Engineer: A loop proline, set between a cysteine and a lysine, marks the site on our target, a 4Fe-4S ferredoxin from Chlorobaculum. The binder is a nanobody, numbered sequentially.

Target: MNDKNQRRKRRLTVPRAEIAWYPVIDAELCNSCLSCYNYCPKDVFASAKAEEGLRRRPKMEVANPYRCIVLCSACEQECAAGAISFPSPEEFEQFVEYLD

Starting nanobody: QVQLVESGGGSVQAGGSLRLSCAASGYDDDDYDVAWFRQAPGKGDERVAVIDIGDGTINYADSVKGRFTISQDNAKNTVYLQMNSLKPEDTALYYCASWDDYDYYYPKYNWGQGTQVTVSS

Modelled complex:
């Protein structure tokens, strides 16, 4: 049952910085459209700074990887260029414990 | 059920100000985010501001930095967008959205209905 009124509390079984769950951006595929930045409220993404005079558009970067929510991969579908990937979730379920 | 109700839209002249409100219900803790988006005619959605209700972290789009301020009233579960120095290009349907991570595999925004802001030159 996918009911928004049934919110499940959870905790991480180790400190967040010990869990390598975050997006990876393929800079060759990224077209700098900002969809991931606009979607994710957790400040995971930032534009690389453009230097004045450079002819290339800045690429998106994962500025704050540990602000990404463990097991969340929703931004992958927001990236039309297919530039975002995540690790296999099965190996990370051990780090999440549900409290209800 | 999560519900969001916007208010405060209207018409102003360029240089004017408006304050939008977003009242959230259905949350029993502060583990969510609220964002303001806008959609101008013929353009895609733009996230103009976001606040993490729990830790107070705020981000703005470059297009509104220094002119718009997002804030929260913890006692009323209400988020505000103070819009100053308004320009005709700020004309849009403004709507708030909330984002929570309790459905980690399928997180999504909960959307309000929107309030129209029109800035005349």
């Amino acid at each position: 049952m996918n009911d928004k009124n049934q919110r499940r509390k959870r905790r991480l079984t180790v400190p967040r910085a010990e869990i390598a769950w975050y997006p990876v951006i393929d800079a060759e595929l990224c077209n700098s459209c900002l969809s991931c930045y606009n979607y994710c409220p957790k400040d995971v993404f930032a534009s690389a700074k453009a230097e004045e005079g450079l002819r290339r558009r800045p690429k998106m970067e994962v500025a704050n990887p540990y602000r990404c929510i463990v097991l969340c991969s929703a931004c992958e579908q927001e990236c039309a260029a297919g530039a975002i990937s995540f690790p296999s979730p099965e190996e990370f379920e051990q780090f999440v414990e549900y409290l209800d | 059920q999560v519900q969001l109700v916007e208010s405060g839209g209207g018409s102003v002249q360029a240089g004017g100000s408006l304050r939008l409100s977003c009242a959230a219900s259905g949350y029993d803790d502060d583990d969510y985010d609220v964002a303001w988006f806008r959609q101008a005619p013929g353009k895609g959605d733009e996230r103009v501001a976001v606040i993490d209700i729990g830790d107070g972290t705020i981000n703005y789009a470059d297009s509104v930095k220094g002119r718009f301020t997002i804030s929260q009233d913890n006692a009323k579960n209400t988020v505000y967008l103070q819009m100053n120095s308004l320009k005709p290009e700020d004309t849009a349907l403004y709507y708030c959205a909330s984002w929570d991570d309790y459905d980690y595999y399928y997180p999504k925004y909960n959307w309000g209905q929107g309030t129209q802001v029109t800035v005349s030159s």

What holds them together?

Analyst: Every structure and outcome here comes from a prediction model, with nothing measured. The nanobody's Trp99, in CDR3, lies against that proline, target Pro41. Its Asp33 and Asp52 pair with target Lys42, while several CDR1 and CDR3 residues gather around target Arg7.

Engineer: Is binding preserved when the nanobody carries D33V/W99V/Y102G?

Analyst: No, predicted binding is reduced. Asp33 in CDR1 loses the charge that suits target Lys42, while CDR3 loses the rings covering target Pro41 and Arg7. No reliable pose emerges, so the swaps share suspicion.

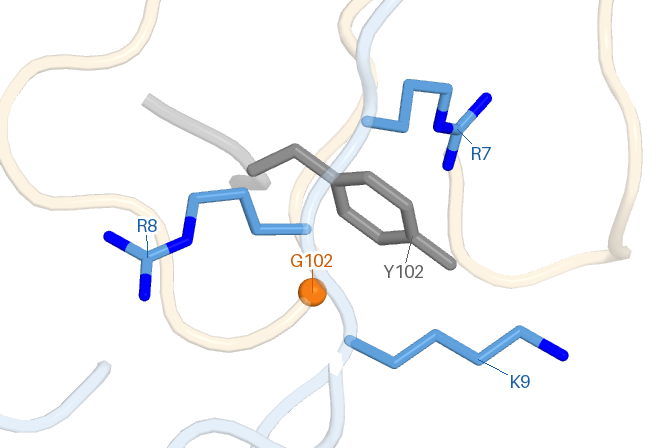
Y102G overlaid on the earlier pose near target Arg7, Arg8 and Lys9, with the old side chain gray, the new residue orange and the target blue. Throughout, dashed lines are the polar contacts of just the one model drawn; the description keeps to bonds found in a majority of the models.

Engineer: Say what D29N/Y104K does to the interaction.

Analyst: It is predicted to loosen it, leaving the placement uncertain. In the starting design, CDR1's Asp29 pairs with target Arg7, and CDR3's Tyr104 rests on target Arg10 and Tyr98. Removing an acid and adding a lysine plausibly suits this basic stretch poorly.

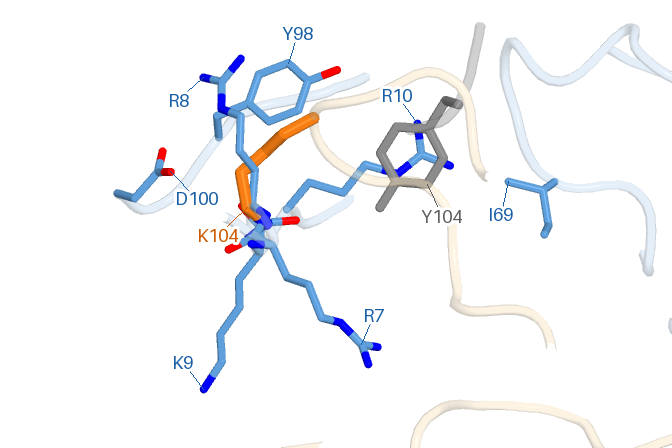
Y104K overlaid on the earlier pose near target Arg10, Ile69 and Tyr98.

Engineer: Does Y104K/K108T sacrifice binding strength?

Analyst: Yes, heavily, in the prediction, and no dependable pose remains. CDR3's Lys108 only grazes target Lys4 beforehand. Lysine replacing the ring beside target Arg10 is the likelier problem, though it never appears alone.

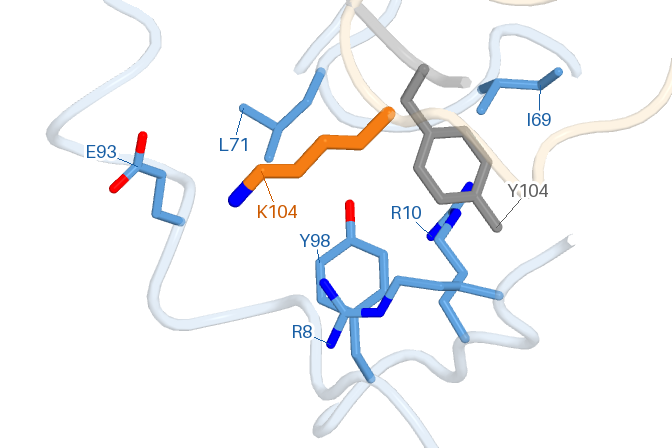
Y104K with target Arg10, Leu71 and Tyr98.

Engineer: Is D33S/P107G going to bind worse?

Analyst: Yes, far worse by prediction, with no settled pose. Serine cannot keep the salt bridge to target Lys42. CDR3's Pro107 normally nestles against target Cys72 and Ala74, and glycine may both empty that space and slacken the loop.

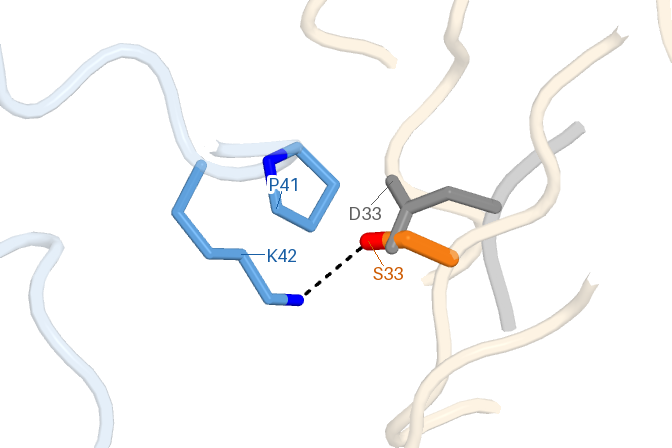
D33S with target Pro41 and Lys42.

Engineer: Does Y102D/Y104D help or hurt?

Analyst: It hurts predicted binding badly, and the model cannot place the binder with confidence. Acids might seem natural beside target Arg7 and Arg10, but short aspartates may not replace the packing both tyrosines supply.

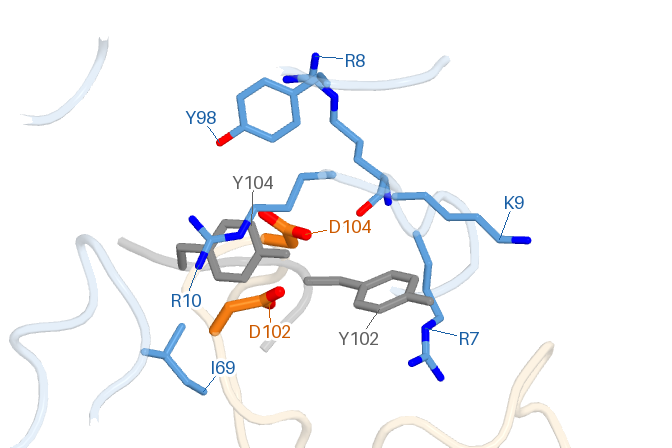
Y102D and Y104D overlaid on the earlier pose near target Arg7, Arg10 and Tyr98.

Engineer: Is binding preserved with Y27S/W99M/Y105F?

Analyst: No, it is greatly reduced in the model, without a trustworthy pose. The swaps remove CDR1's ring against target Arg7, the broad tryptophan over target Pro41, and the CDR3 hydroxyl that bonds to target Glu93. Their effects cannot be separated.

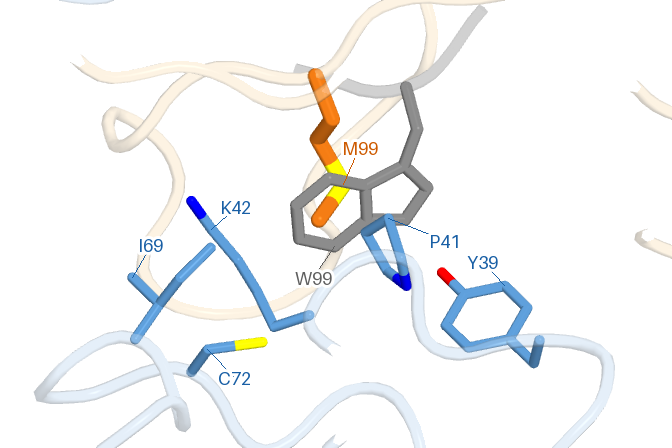
W99M with target Pro41, Lys42, Ile69 and Cys72.

Engineer: Say what N59M/Y109V/N110W does to the interaction.

Analyst: It is expected to loosen it sharply, and the pose is unresolved. CDR2's Asn59 and CDR3's Asn110 have little or no contact to lose. Tyr109, also in CDR3, packs against target Tyr39 and hydrogen-bonds to its backbone, and valine probably reproduces neither role.

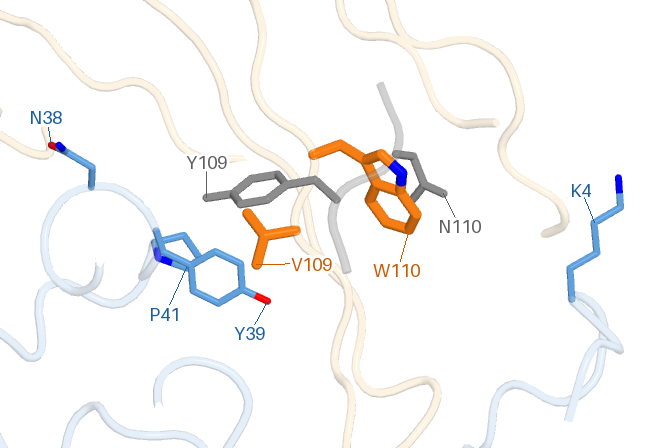
Y109V and N110W with target Asn38, Tyr39 and Pro41.

Engineer: Does D55N/Y109I sacrifice strength?

Analyst: Yes, much of the predicted strength goes, along with any clear pose. CDR2's Asp55 has no lasting contact, so suspicion again falls on position 109. Isoleucine offers target Tyr39 neither a ring nor a side-chain hydrogen bond.

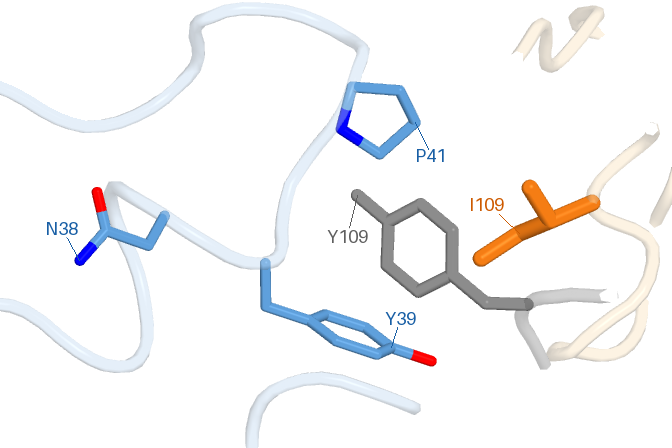
Y109I with target Asn38, Tyr39 and Pro41.

Engineer: Is D55Q/Y104I/Y105R going to bind worse?

Analyst: No, better by prediction, and it becomes the current lead. Ile104 keeps the packing on target Arg10 and trades target Tyr98 for Leu71, a sensible partner for an aliphatic side chain. Arg105 gives up the hydrogen bond to target Glu93 for glancing contacts, and Gln55 stays uninvolved.

Elsewhere, the binder's Asp101 gains a salt bridge and backbone hydrogen bond with target Arg10, while its Asp52 releases target Lys42. No single swap can take the credit.

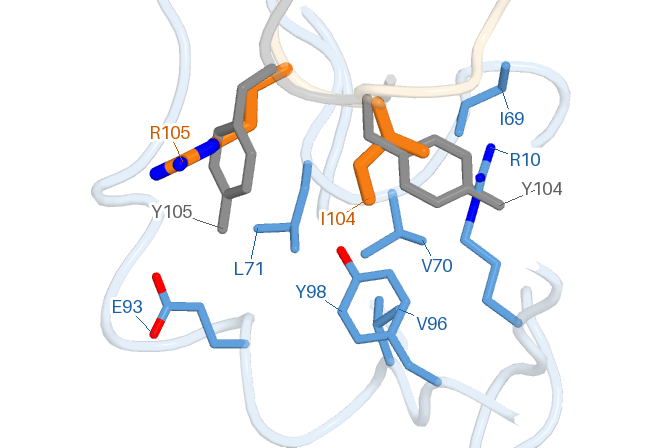
Y104I and Y105R with target Arg10, Leu71, Glu93 and Tyr98.

Engineer: On that lead, does Y102D/Y109I help or hurt?

Analyst: It hurts greatly in the prediction, and no convincing pose forms. The lead's Tyr102 lies along target Gln6, Arg7 and Arg8, and its Tyr109 still holds target Tyr39. Both rings go together, so either loss could matter.

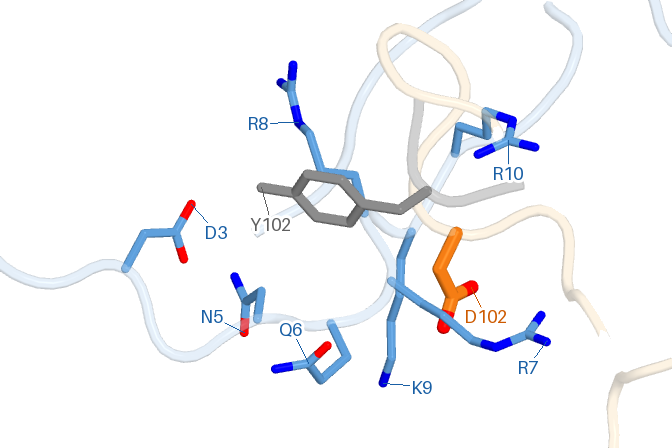
Y102D overlaid on the earlier pose near target Gln6, Arg7 and Arg8.

Engineer: Is binding preserved with W99M/D101E/Y109D?

Analyst: No, predicted binding falls steeply and the placement is unreliable. The lead's Trp99 and Tyr109 both press against target Tyr39, and neither replacement is aromatic. Glutamate keeps Asp101's charge, but its length could disturb the salt bridges to target Arg7 and Arg10.

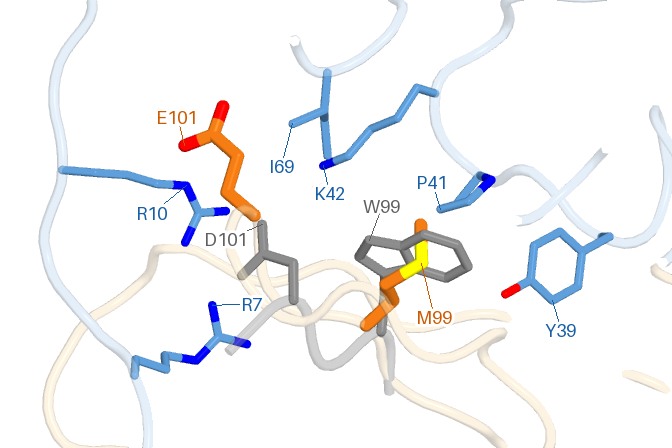
W99M and D101E overlaid on the earlier pose near target Arg7, Arg10, Tyr39 and Pro41.

Engineer: Say what D31E/Y102Q/I104W does to the interaction.

Analyst: It loosens it, according to the model. Glu31 in CDR1 trades a backbone hydrogen bond with target Arg7 for a salt bridge to Lys9. Gln102 keeps only target Arg7, and Trp104 adds target Tyr98.

Meanwhile, the binder's Trp99 leaves target Tyr39, and its Asp101 loses the backbone bond to target Arg10. Those losses may outweigh the additions.

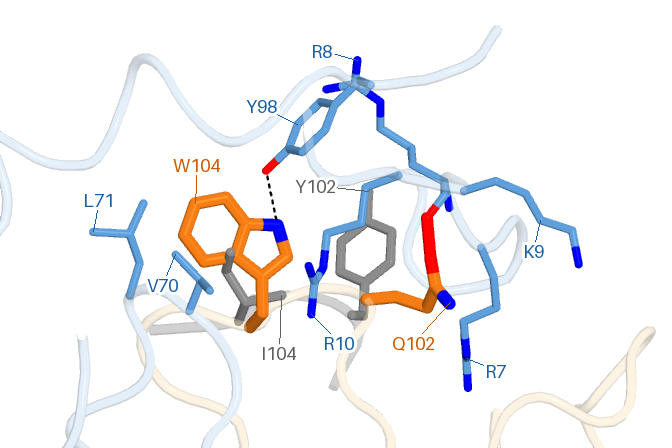
I104W and Y102Q with target Arg7, Arg10, Leu71 and Tyr98.

Engineer: Does Y27K/D33S/R105K sacrifice strength?

Analyst: Yes, the predicted loss is large, with no credible pose. Lys27 puts a positive charge where tyrosine meets target Arg7, and Ser33 forfeits the salt bridge to target Lys42. Arg105's contacts are too light to say much about its replacement.

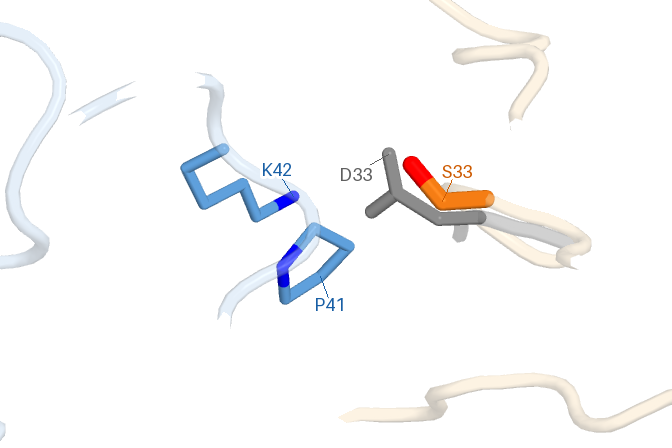
D33S overlaid on the earlier pose near target Pro41 and Lys42.

Engineer: Is D33T/Y102N going to bind worse?

Analyst: No, it is predicted to bind better and becomes the current lead. Thr33 stays against target Pro41 and hydrogen-bonds to Lys42. Threonine combines a hydroxyl with a methyl, which may suit this spot better than serine or valine. Asn102 merely brushes target Arg7 through Arg10, so that ring is dispensable here.

The binder's acids also rearrange. Asp52 and Asp101 pair with target Lys42, Asp101 releases target Arg10, and Asp100 pairs with target Arg7. Either swap could drive the gain.

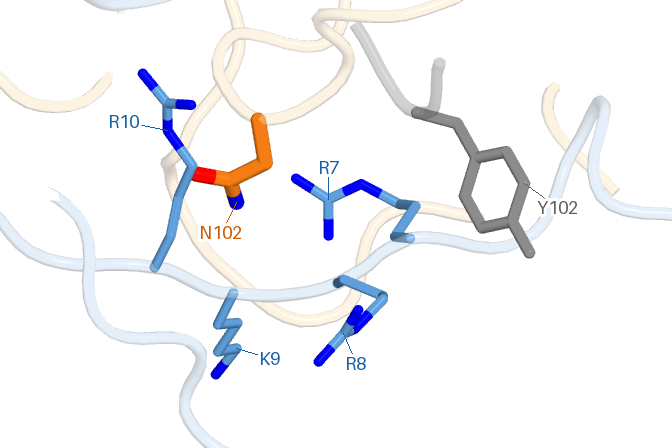
Y102N near target Arg7 through Arg10, with the old binder overlaid on the new pose.

Engineer: Does D52Y/D100E/Y109K help or hurt?

Analyst: It hurts predicted binding severely, and the pose moves. Tyr52 in CDR2 exchanges a salt bridge for packing on target Pro41, Lys42 and Asp43, while Glu100 still pairs with target Arg7. Lys109 loses the hydrogen bond and most contact with target Tyr39, and the binder's Trp99 leaves it too. Uncovering that tyrosine is a plausible cause.

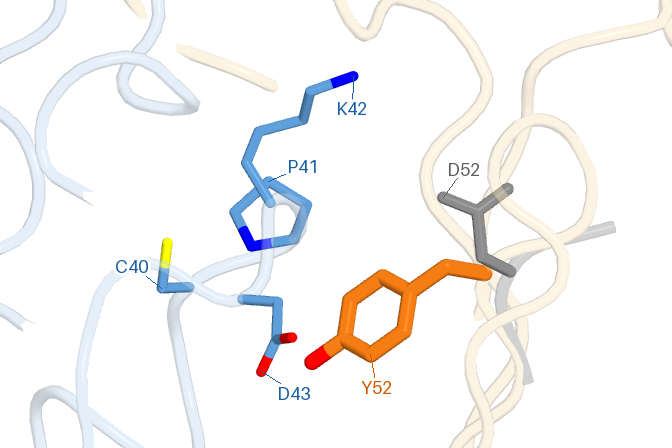
D52Y near target Pro41, Lys42 and Asp43, with the old binder overlaid on the new pose.

Engineer: Is binding preserved with D52T/N102E/Y109W?

Analyst: Preserved and improved, the model predicts, making this the current lead. Trp109 keeps tyrosine's packing on target Tyr39 and Pro41 and its hydrogen bond to the Tyr39 backbone, as an indole with an NH donor can. Glu102 packs against target Arg7, while Thr52 drops the Lys42 salt bridge.

The pose shifts, and framework residues Asp45 and Arg47 gain backbone hydrogen bonds with target Asn38. Salt bridges from the binder's Asp29 and Asp100 disappear, so fit may matter more than charge pairing. The credit is shared.

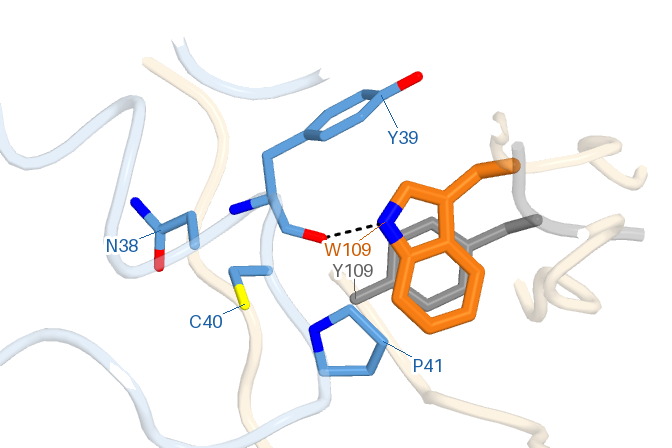
Y109W with target Asn38, Tyr39, Cys40 and Pro41.

Engineer: Say what D30N/Y106R does to the interaction.

Analyst: It loosens it greatly in the prediction. CDR3's Tyr106 rests on target Ser73 and Gln77, whereas arginine only skims Gln77. Asn30 in CDR1 loses just a faint contact with target Lys9. The binder's Ile104 also leaves target Leu71 and Val96, suggesting the ring helps seat the loop.

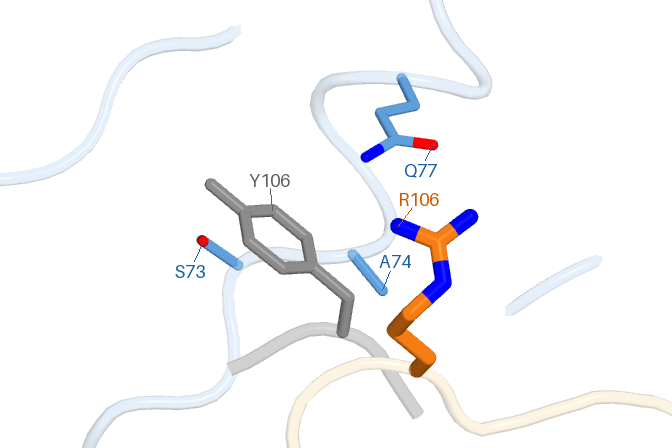
Y106R with target Ser73, Ala74 and Gln77.

Engineer: Does D30A/N59T/Y106L sacrifice strength?

Analyst: Yes, a great deal, as modelled. Leu106 makes no lasting contact, while Ala30 grazes target Arg7 and Thr59 packs against target Asp43. The pose moves, and the binder's Asp101 loses its bonds to target Arg7 and Arg10. Hydrophobicity alone seems insufficient at 106, though both designs changing it also remove Asp30.

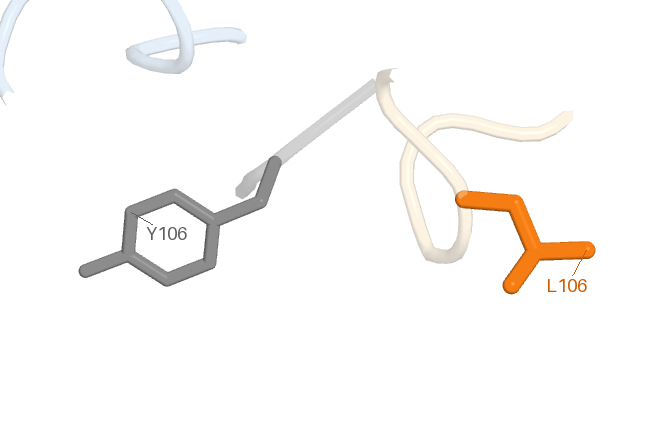
Y106L, with the old binder overlaid on the new pose and no target residue close enough to draw.

Engineer: Which design comes out best?

Analyst: The one accumulating D55Q/Y104I/Y105R, D33T/Y102N and D52T/N102E/Y109W. It is predicted to bind far better than the start, with a confidently modelled interface.

Final nanobody: QVQLVESGGGSVQAGGSLRLSCAASGYDDDDYTVAWFRQAPGKGDERVAVITIGQGTINYADSVKGRFTISQDNAKNTVYLQMNSLKPEDTALYYCASWDDEDIRYPKWNWGQGTQVTVSS

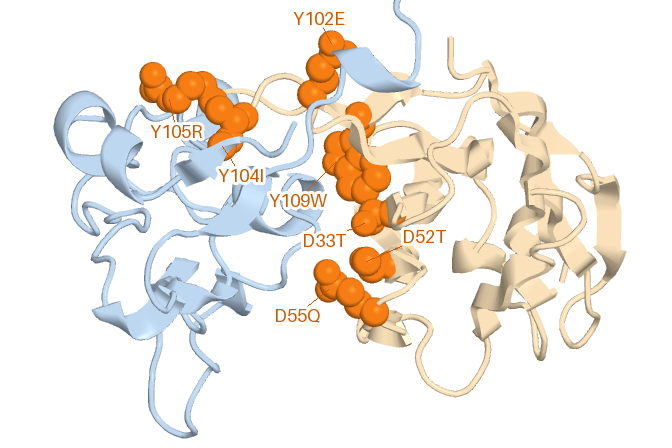
The final complex, with the target pale blue, the binder pale orange and side chains differing from the start as orange spheres.

Engineer: What does this target want from a binder?

Analyst: The predictions favor large aromatics around target Tyr39 and Pro41: tryptophan at binder position 99, and a ring that can donate a hydrogen bond at 109. The binder's Thr33 adds packing on Pro41, and its framework Asp45 and Arg47 hold target Asn38.

At the target's basic stretch, they favor binder Asp101 bonding to Arg7 and Arg10, with Glu102 against Arg7. Binder Ile104 supplies compact hydrophobic contact with target Arg10, Leu71 and Val96. Along target Leu71 through Gln77, the binder's Arg105 ends up hydrogen-bonding to Ser73 and the Leu71 backbone, while its Tyr106 and Pro107 provide packing.

They disfavor nonaromatic replacements at binder positions 99, 106 and 109, charges at 104, serine at 33 and aspartate at 102. Because every design combines swaps, these preferences remain inferences.